Substitutions in a minibinder against a Pseudomonadota lipoprotein

The target is a lipoprotein from Pseudomonadota.

Target sequence: MKKITKILIVTVSLMASCSSMADWKPYKTVTLEGHLNTIPGGRVFTETTVASGVYRFRIDPDSVGIDYAAGQAGNTRSKSAALMVYDRTSTADKTAAVSYYGLNGDGLQASAIIHAFPQTGGFGLYLQDWQRTDNSGTVNVIIEKWQD

Starting binder sequence: REVLFKSDDGSVEVVKEGDEVIVYVRAEEPVNDPAMIRMRKNAMLIAIRNLLPRRGLNPNDYEVIEFKKLGPSELRLRLRRIQ

The two are predicted to dock like this:
Amino acid sequence: MKKITKILIVTVSLMASCSSMADWKPYKTVTLEGHLNTIPGGRVFTETTVASGVYRFRIDPDSVGIDYAAGQAGNTRSKSAALMVYDRTSTADKTAAVSYYGLNGDGLQASAIIHAFPQTGGFGLYLQDWQRTDNSGTVNVIIEKWQD
Amino acid sequence: REVLFKSDDGSVEVVKEGDEVIVYVRAEEPVNDPAMIRMRKNAMLIAIRNLLPRRGLNPNDYEVIEFKKLGPSELRLRLRRIQ
Repeated sequence: MKKITKILIVTVSLMASCSSMADWKPYKTVTLEGHLNTIPGGRVFTETTVASGVYRFRIDPDSVGIDYAAGQAGNTRSKSAALMVYDRTSTADKTAAVSYYGLNGDGLQASAIIHAFPQTGGFGLYLQDWQRTDNSGTVNVIIEKWQD
Repeated sequence: REVLFKSDDGSVEVVKEGDEVIVYVRAEEPVNDPAMIRMRKNAMLIAIRNLLPRRGLNPNDYEVIEFKKLGPSELRLRLRRIQ
């Protein structure tokens, strides 16, 4: 009984160790809609209690793209988004590092933003235009977390 | 009082009152997180810098004198002509 229990515990530990190989793991995919997610008037996709860790933000290259030009025919849609990240401290957001990034998924792009949250942090994903009502289409932002 | 811009859904309005330019925003969601409020202020500043030249005004002639949260979703940015 004791030897069998010992063997089972070791086996389970080894299997758990194998499953923890380092890689980028899916965290979230965020869809931004041209009308809904354009600020200053629209909505921002936000997370304010992001656990510490290393995260990668990139545009899904298969995104439809945002049309800012009221459906002008035959044009290329924008596959870009704005990202704001900040590190939250226990005292106040006013001391947090705030960084603004452009995410670009067009062409030979594949620009990605990697941000390390040393403690609980937050981010916002959004589009920017002064007139949001004639915007259409979507952009997908793929967020991954580094797991080791 | 001159309306320089009003978005079709009423979420953004820019007015000129004498030597002041005032930006009003009613966001479609509450804006309570200080970092998100800061992000909205940045968006309002970008919007006004793009709008003023279209109205024959130089954005470099104006300075921010107020940014205020008027309500859960309501923000005001006030600029005044530099003397």

All structures here are computed models, and the binding outcomes drawn from them are predictions rather than measurements.

1. The starting binder is the initial template, the best design so far, and receives E28D/I46V. Its loop residue Glu28 forms salt bridges with target Arg43 and Arg132, while helix residue Ile46 grazes target Gln128. Computed for E28D/I46V: tighter binding. Asp28 keeps the Arg43 bridge, loses the other, and adds a backbone hydrogen bond to Arg43 and packing against target Gly42. The shorter acid may seat the loop closer, although Val46 could contribute. This variant becomes the template.

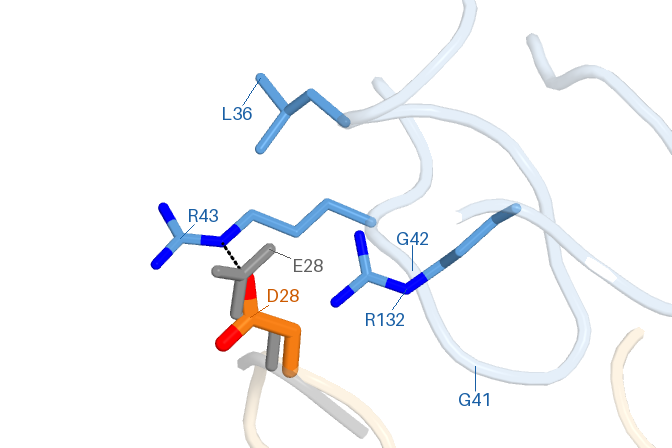
E28D near target Gly41, Gly42, Arg43 and Arg132, with the old side chain gray, the new one orange and target residues blue. Throughout, dashed lines are the polar contacts of just the one model drawn; the text counts only contacts that most of the models share.

2. D8E/E29K alters two binder loops. Asp8 hydrogen-bonds to target Gln131 and Thr133; Glu29 lies against target Arg43 and bonds to the Val44 backbone. This form is predicted to perform far worse than the template. Glu8 retains only Thr133 packing, Lys29 makes no lasting contact, and binder Asp28 loses its backbone bonds. Repulsion between Lys29 and Arg43 is a plausible cause.

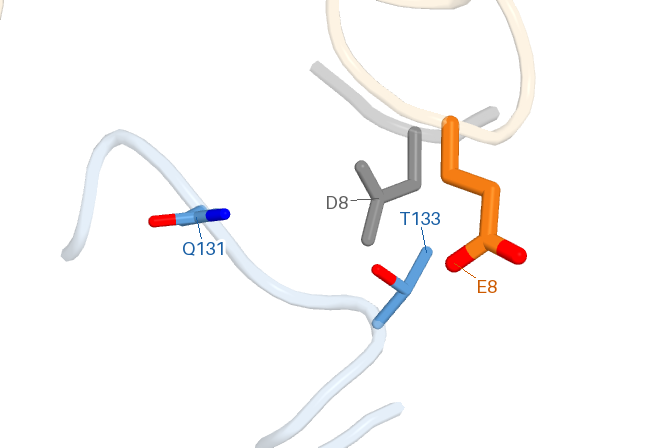
D8E beside target Gln131 and Thr133.

3. In D9A/S11M/L51M, the replaced loop residues are Asp9, which pairs with target Arg132 and touches Thr133, and Ser11, which meets target Gly41. Helix residue Leu51 is near target Trp130. The variant behaves in the model as a severely compromised binder. Ala9 loses contact, Met11 only brushes Gly41, and Met51 rests on Trp130. The missing salt bridge is the likeliest cost.

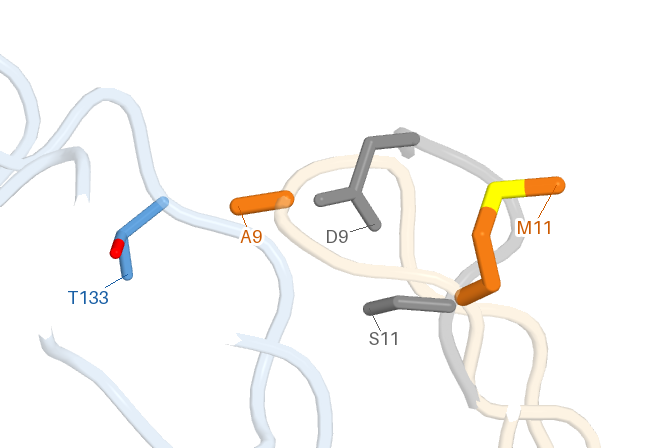
D9A and S11M with target Thr133, the old binder superimposed on the new pose.

4. D8P/V25I replaces Asp8, the hydrogen-bonding partner of target Gln131 and Thr133, and strand residue Val25, which contacts target Pro40. The pair leaves the design a weaker predicted binder. Ile25 still meets Pro40, but Pro8 merely rests on Thr133. Proline has neither a backbone NH nor a polar side chain, and added packing around target Trp130 apparently cannot repay the lost bonds.

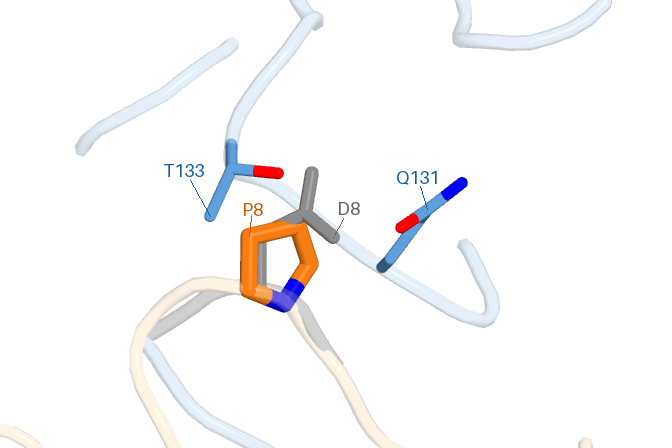
D8P beside target Gln131 and Thr133.

5. V25Q/A43V/A47G changes Val25, against target Pro40, and two helix residues: Ala43, against target Ile39 and Pro40, and Ala47, at the edge of target Trp130. Computed for this combination: tighter binding. Each position keeps its partners, while binder Val12 and Val14 now reach Trp130. A better fit around that indole may explain the gain, which no single substitution can claim. All three are carried forward.

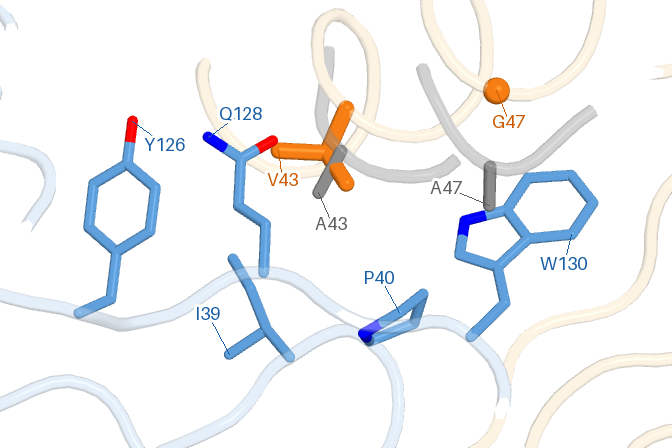
A43V and A47G among target Ile39, Pro40, Gln128 and Trp130.

6. Q25T/N42R replaces Gln25, resting on target Pro40, and helix residue Asn42, resting on target Tyr100. This form is predicted to perform better than the template and takes its place. Both contacts persist, while binder Val43 gains target Gln128 and binder Leu51 gains target Trp130. Threonine suits a strand and arginine can lie along an aromatic ring, so either may help.

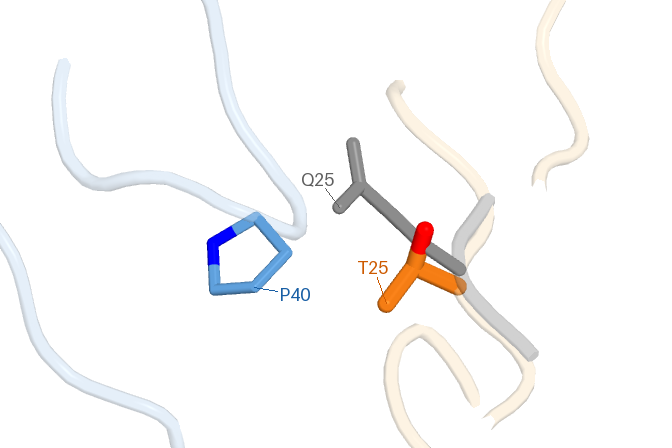
Q25T beside target Pro40.

7. E29W/R40W/G47Q affects Glu29, bonded to the target Val44 backbone; helix residue Arg40, bonded to the target Pro40 and Gly42 backbone; and Gly47, near target Trp130. The modelled variant behaves as a much poorer binder. Trp29 bonds to Gly42 instead and Gln47 meets Trp130, but Trp40 only leans on Pro40. Aromatic bulk seems a poor replacement for the original polar network.

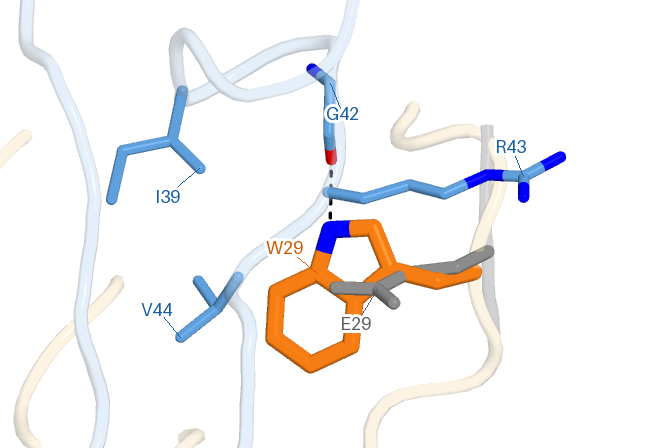
E29W near target Gly42, Arg43 and Val44.

8. T25V/M36V/V43A changes Thr25, on target Pro40; helix residue Met36, on target Thr46 and Met84; and Val43, on target Ile39, Pro40 and Gln128. These substitutions leave a weaker predicted binder. Val25 and Ala43 keep the same partners, but Val36 shifts to target Val44, and binder Met39 loses target Ile39 and Tyr100. Valine probably lacks the reach needed at position 36.

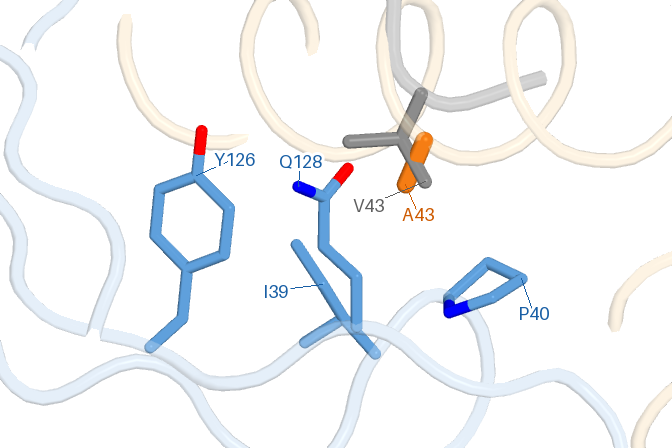
V43A among target Ile39, Pro40, Tyr126 and Gln128.

9. T25V/R40F replaces Thr25, against target Pro40, and Arg40, which touches target Ile39 and bonds to the adjoining backbone. Computed for T25V/R40F: much weaker binding. Both new residues contact Pro40, but Phe40 cannot donate side-chain hydrogen bonds, and binder Asp28 and Glu29 also lose bonds to the target. Arg40 may therefore help hold the neighboring contacts in place.

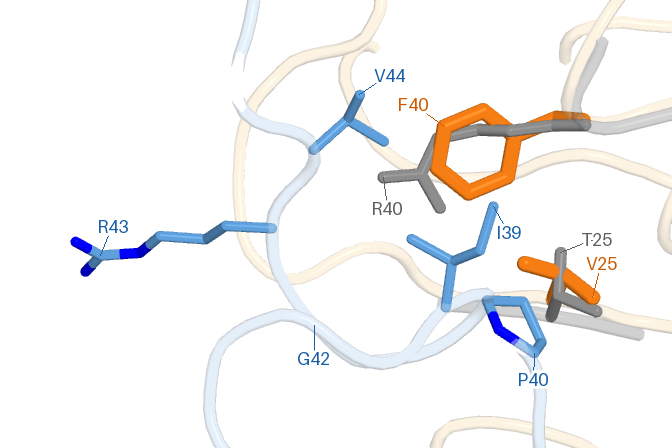
R40F and T25V near target Ile39, Pro40 and Gly42.

10. E17D/V43A shortens strand residue Glu17, which has no persistent target contact, and Val43, which meets target Ile39, Pro40 and Gln128. This form is predicted to perform on a par with the template, which is retained. Asp17 also lacks contact, and Ala43 only skims Ile39 and Gln128. The extra packing of valine appears dispensable.

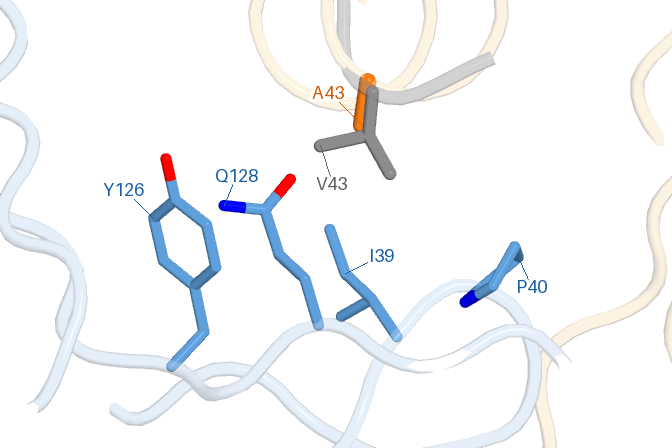
V43A facing target Ile39, Pro40 and Gln128.

11. D9G/E29Y removes the acids Asp9, paired with target Arg132, and Glu29, which contacts target Arg43 and Val44. The variant behaves as a greatly impaired binder in the prediction. Tyr29 lies against target Leu36, Gly42 and Arg43, but the Val44 hydrogen bond and the position 9 salt bridge are gone. New packing apparently cannot replace these polar contacts.

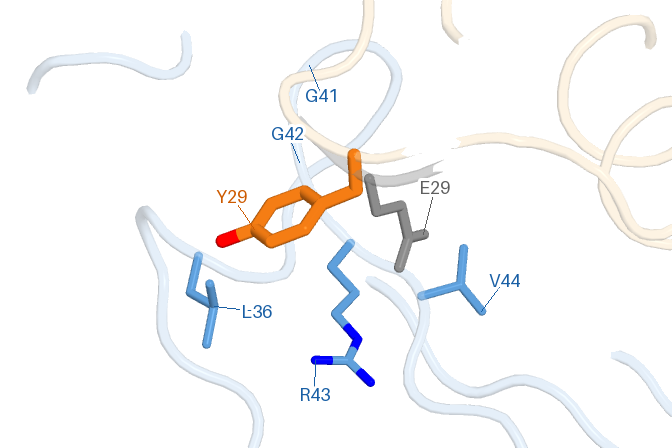
E29Y among target Leu36, Gly42, Arg43 and Val44.

12. A35H/V43A enlarges helix residue Ala35, against target Tyr86, and trims Val43, against target Ile39, Pro40 and Gln128. The pair leaves an about equally good predicted binder, and the template stays. His35 still meets Tyr86, Ala43 makes only light contact, and binder Asp33 loses its hydrogen bond to Tyr86. Position 35 seems to have room for a ring.

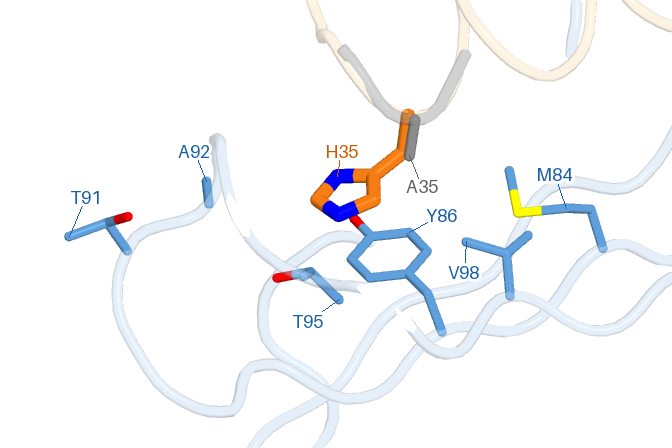
A35H near target Met84, Tyr86 and Val98.

13. D28G/E29G strips the side chains from Asp28, paired in this template with target Arg43 and Arg132, and Glu29, bonded to target Val44. Computed for D28G/E29G: weaker binding. The salt bridges and Val44 bond disappear, though Gly28 makes backbone bonds with target Gly41, Gly42 and Arg43. These main-chain contacts may soften the loss of the acids.

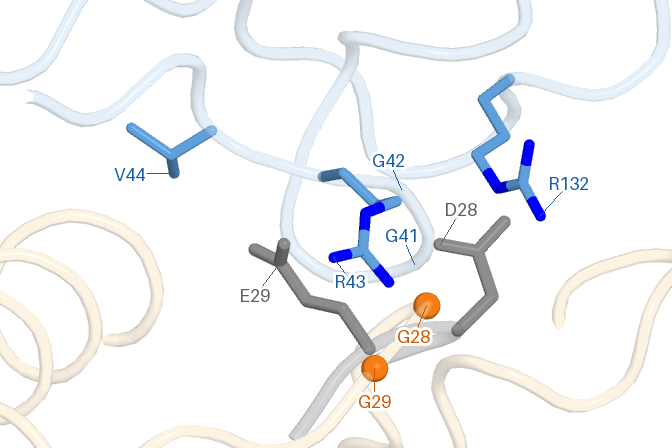
D28G and E29G near target Gly41, Arg43, Val44 and Arg132.

14. D8M/D28K replaces Asp8, bonded to target Gln131 and Thr133, and Asp28, paired with target Arg43 and Arg132. This form is expected to perform worse than the template. Met8 scarcely reaches Thr133, while Lys28 keeps the backbone bonds without the salt bridges. Lost polar contacts and a positive charge near the arginines probably both contribute.

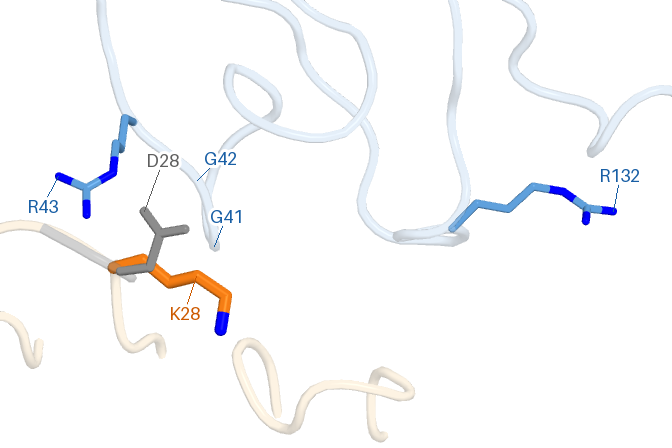
D28K near target Gly41, Arg43 and Arg132.

15. D8E/R26I lengthens Asp8, the partner of target Gln131 and Thr133, and replaces strand residue Arg26, which grazes target Pro40 and Gly41. The modelled variant behaves much like the template and is not adopted. Glu8 preserves the hydrogen bonds here, and Ile26 remains peripheral. This tolerance points to E29K as the main liability in variant 2.

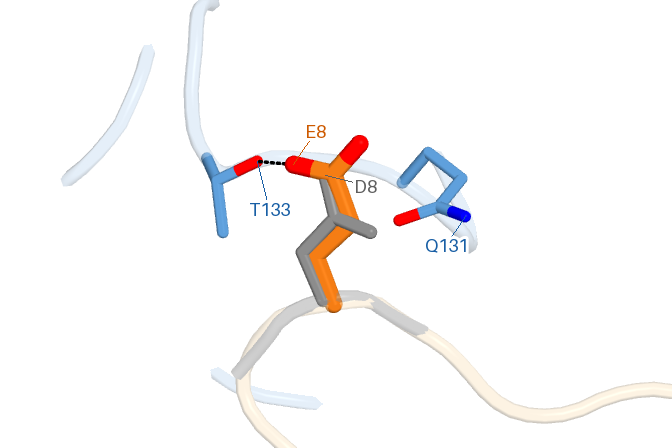
D8E next to target Gln131 and Thr133.

16. R38A/V43A truncates helix residues Arg38, against target Val98, and Val43, against target Ile39, Pro40 and Gln128. The substitutions leave predicted binding about the same, and the template stands. Ala38 gives up Val98, and both alanines touch the target only faintly, suggesting that neither larger side chain is essential.

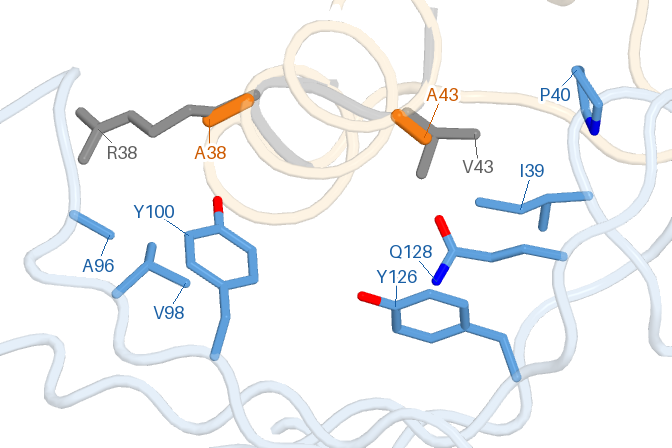
V43A and R38A with target Ile39, Pro40, Val98 and Tyr100.

17. D9N/E29L neutralizes Asp9, paired with target Arg132, and Glu29, which meets target Arg43 and Val44. The variant behaves in the model as a far weaker binder. Asn9 and Leu29 keep their packing but lose the salt bridge and hydrogen bond, respectively, and binder Asp28 loses its bonds to Arg43. Similar size without the carboxylates appears insufficient.

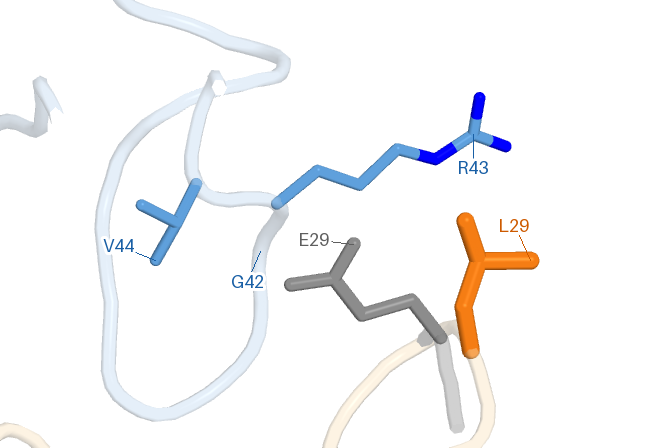
E29L beside target Gly42, Arg43 and Val44.

18. D33Y/R38I/R40K changes loop residue Asp33, bonded to target Tyr86; Arg38, on target Val98; and Arg40, bonded to target Pro40 and Gly42. This form is predicted to perform far worse than the template. Tyr33 moves to target Thr48, Ile38 makes little contact, and Lys40 bonds only to Pro40. Binder Asp28 again loses its bonds to target Arg43. Lysine probably cannot span the backbone as arginine does, though Tyr33 may share the blame.

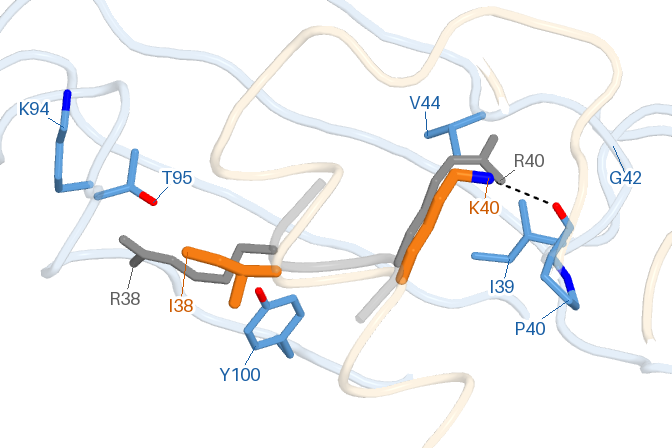
R40K and R38I with target Pro40, Gly42 and Tyr100.

19. D33N/R38A replaces Asp33, bonded to target Tyr86, and Arg38, against target Val98. The pair leaves a comparable predicted binder and is not carried forward. Asn33 keeps the Tyr86 bond and Ala38 just brushes target Tyr100, so neither charge seems necessary.

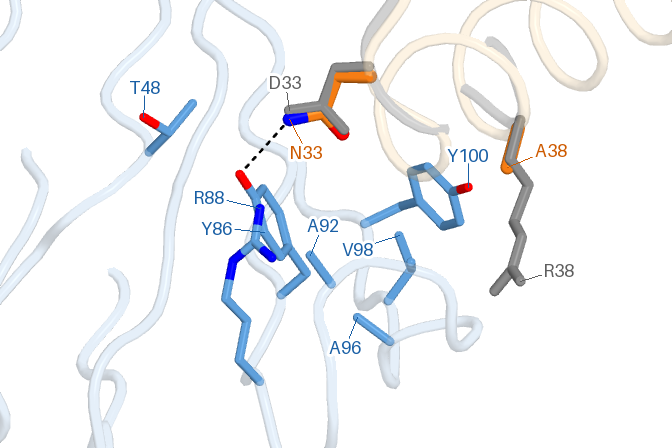
R38A and D33N near target Tyr86, Arg88, Val98 and Tyr100.

The best design overall is variant 6. It carries V25T/E28D/N42R/A43V/I46V/A47G and is predicted to bind far better than the start.

Final binder sequence: REVLFKSDDGSVEVVKEGDEVIVYTRADEPVNDPAMIRMRKRVMLVGIRNLLPRRGLNPNDYEVIEFKKLGPSELRLRLRRIQ

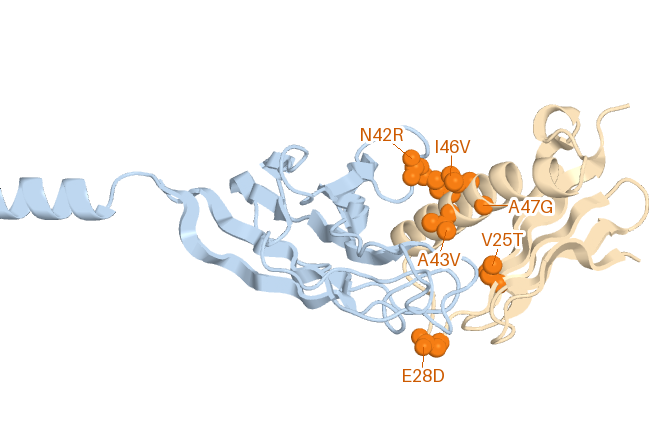
The final complex, with the target pale blue, the binder pale orange and side chains that differ from the start as orange spheres.

The predictions favor acidic binder loops facing target Arg43 and Arg132, specifically Asp9, Asp28 and Glu29, with aspartate or glutamate at position 8 bonding to target Gln131 and Thr133. On the binder helix, they favor Arg40 to grip the target backbone and probably a long hydrophobic side chain at 36. Binder Met39, never varied, packs broadly nearby, while binder Phe5, Val12, Val14, Ile48 and Leu51 surround target Trp130. Binder Thr25, Arg42, Val46 and Gly47 accompany gains, though their separate contributions are unresolved, and positions 17, 26, 35, 38 and 43 tolerate some change. Since substitutions always come in groups, the cautions are inferences: avoid removing or reversing the loop charges, shortening Met36, or exchanging Arg40 for an aromatic residue or lysine.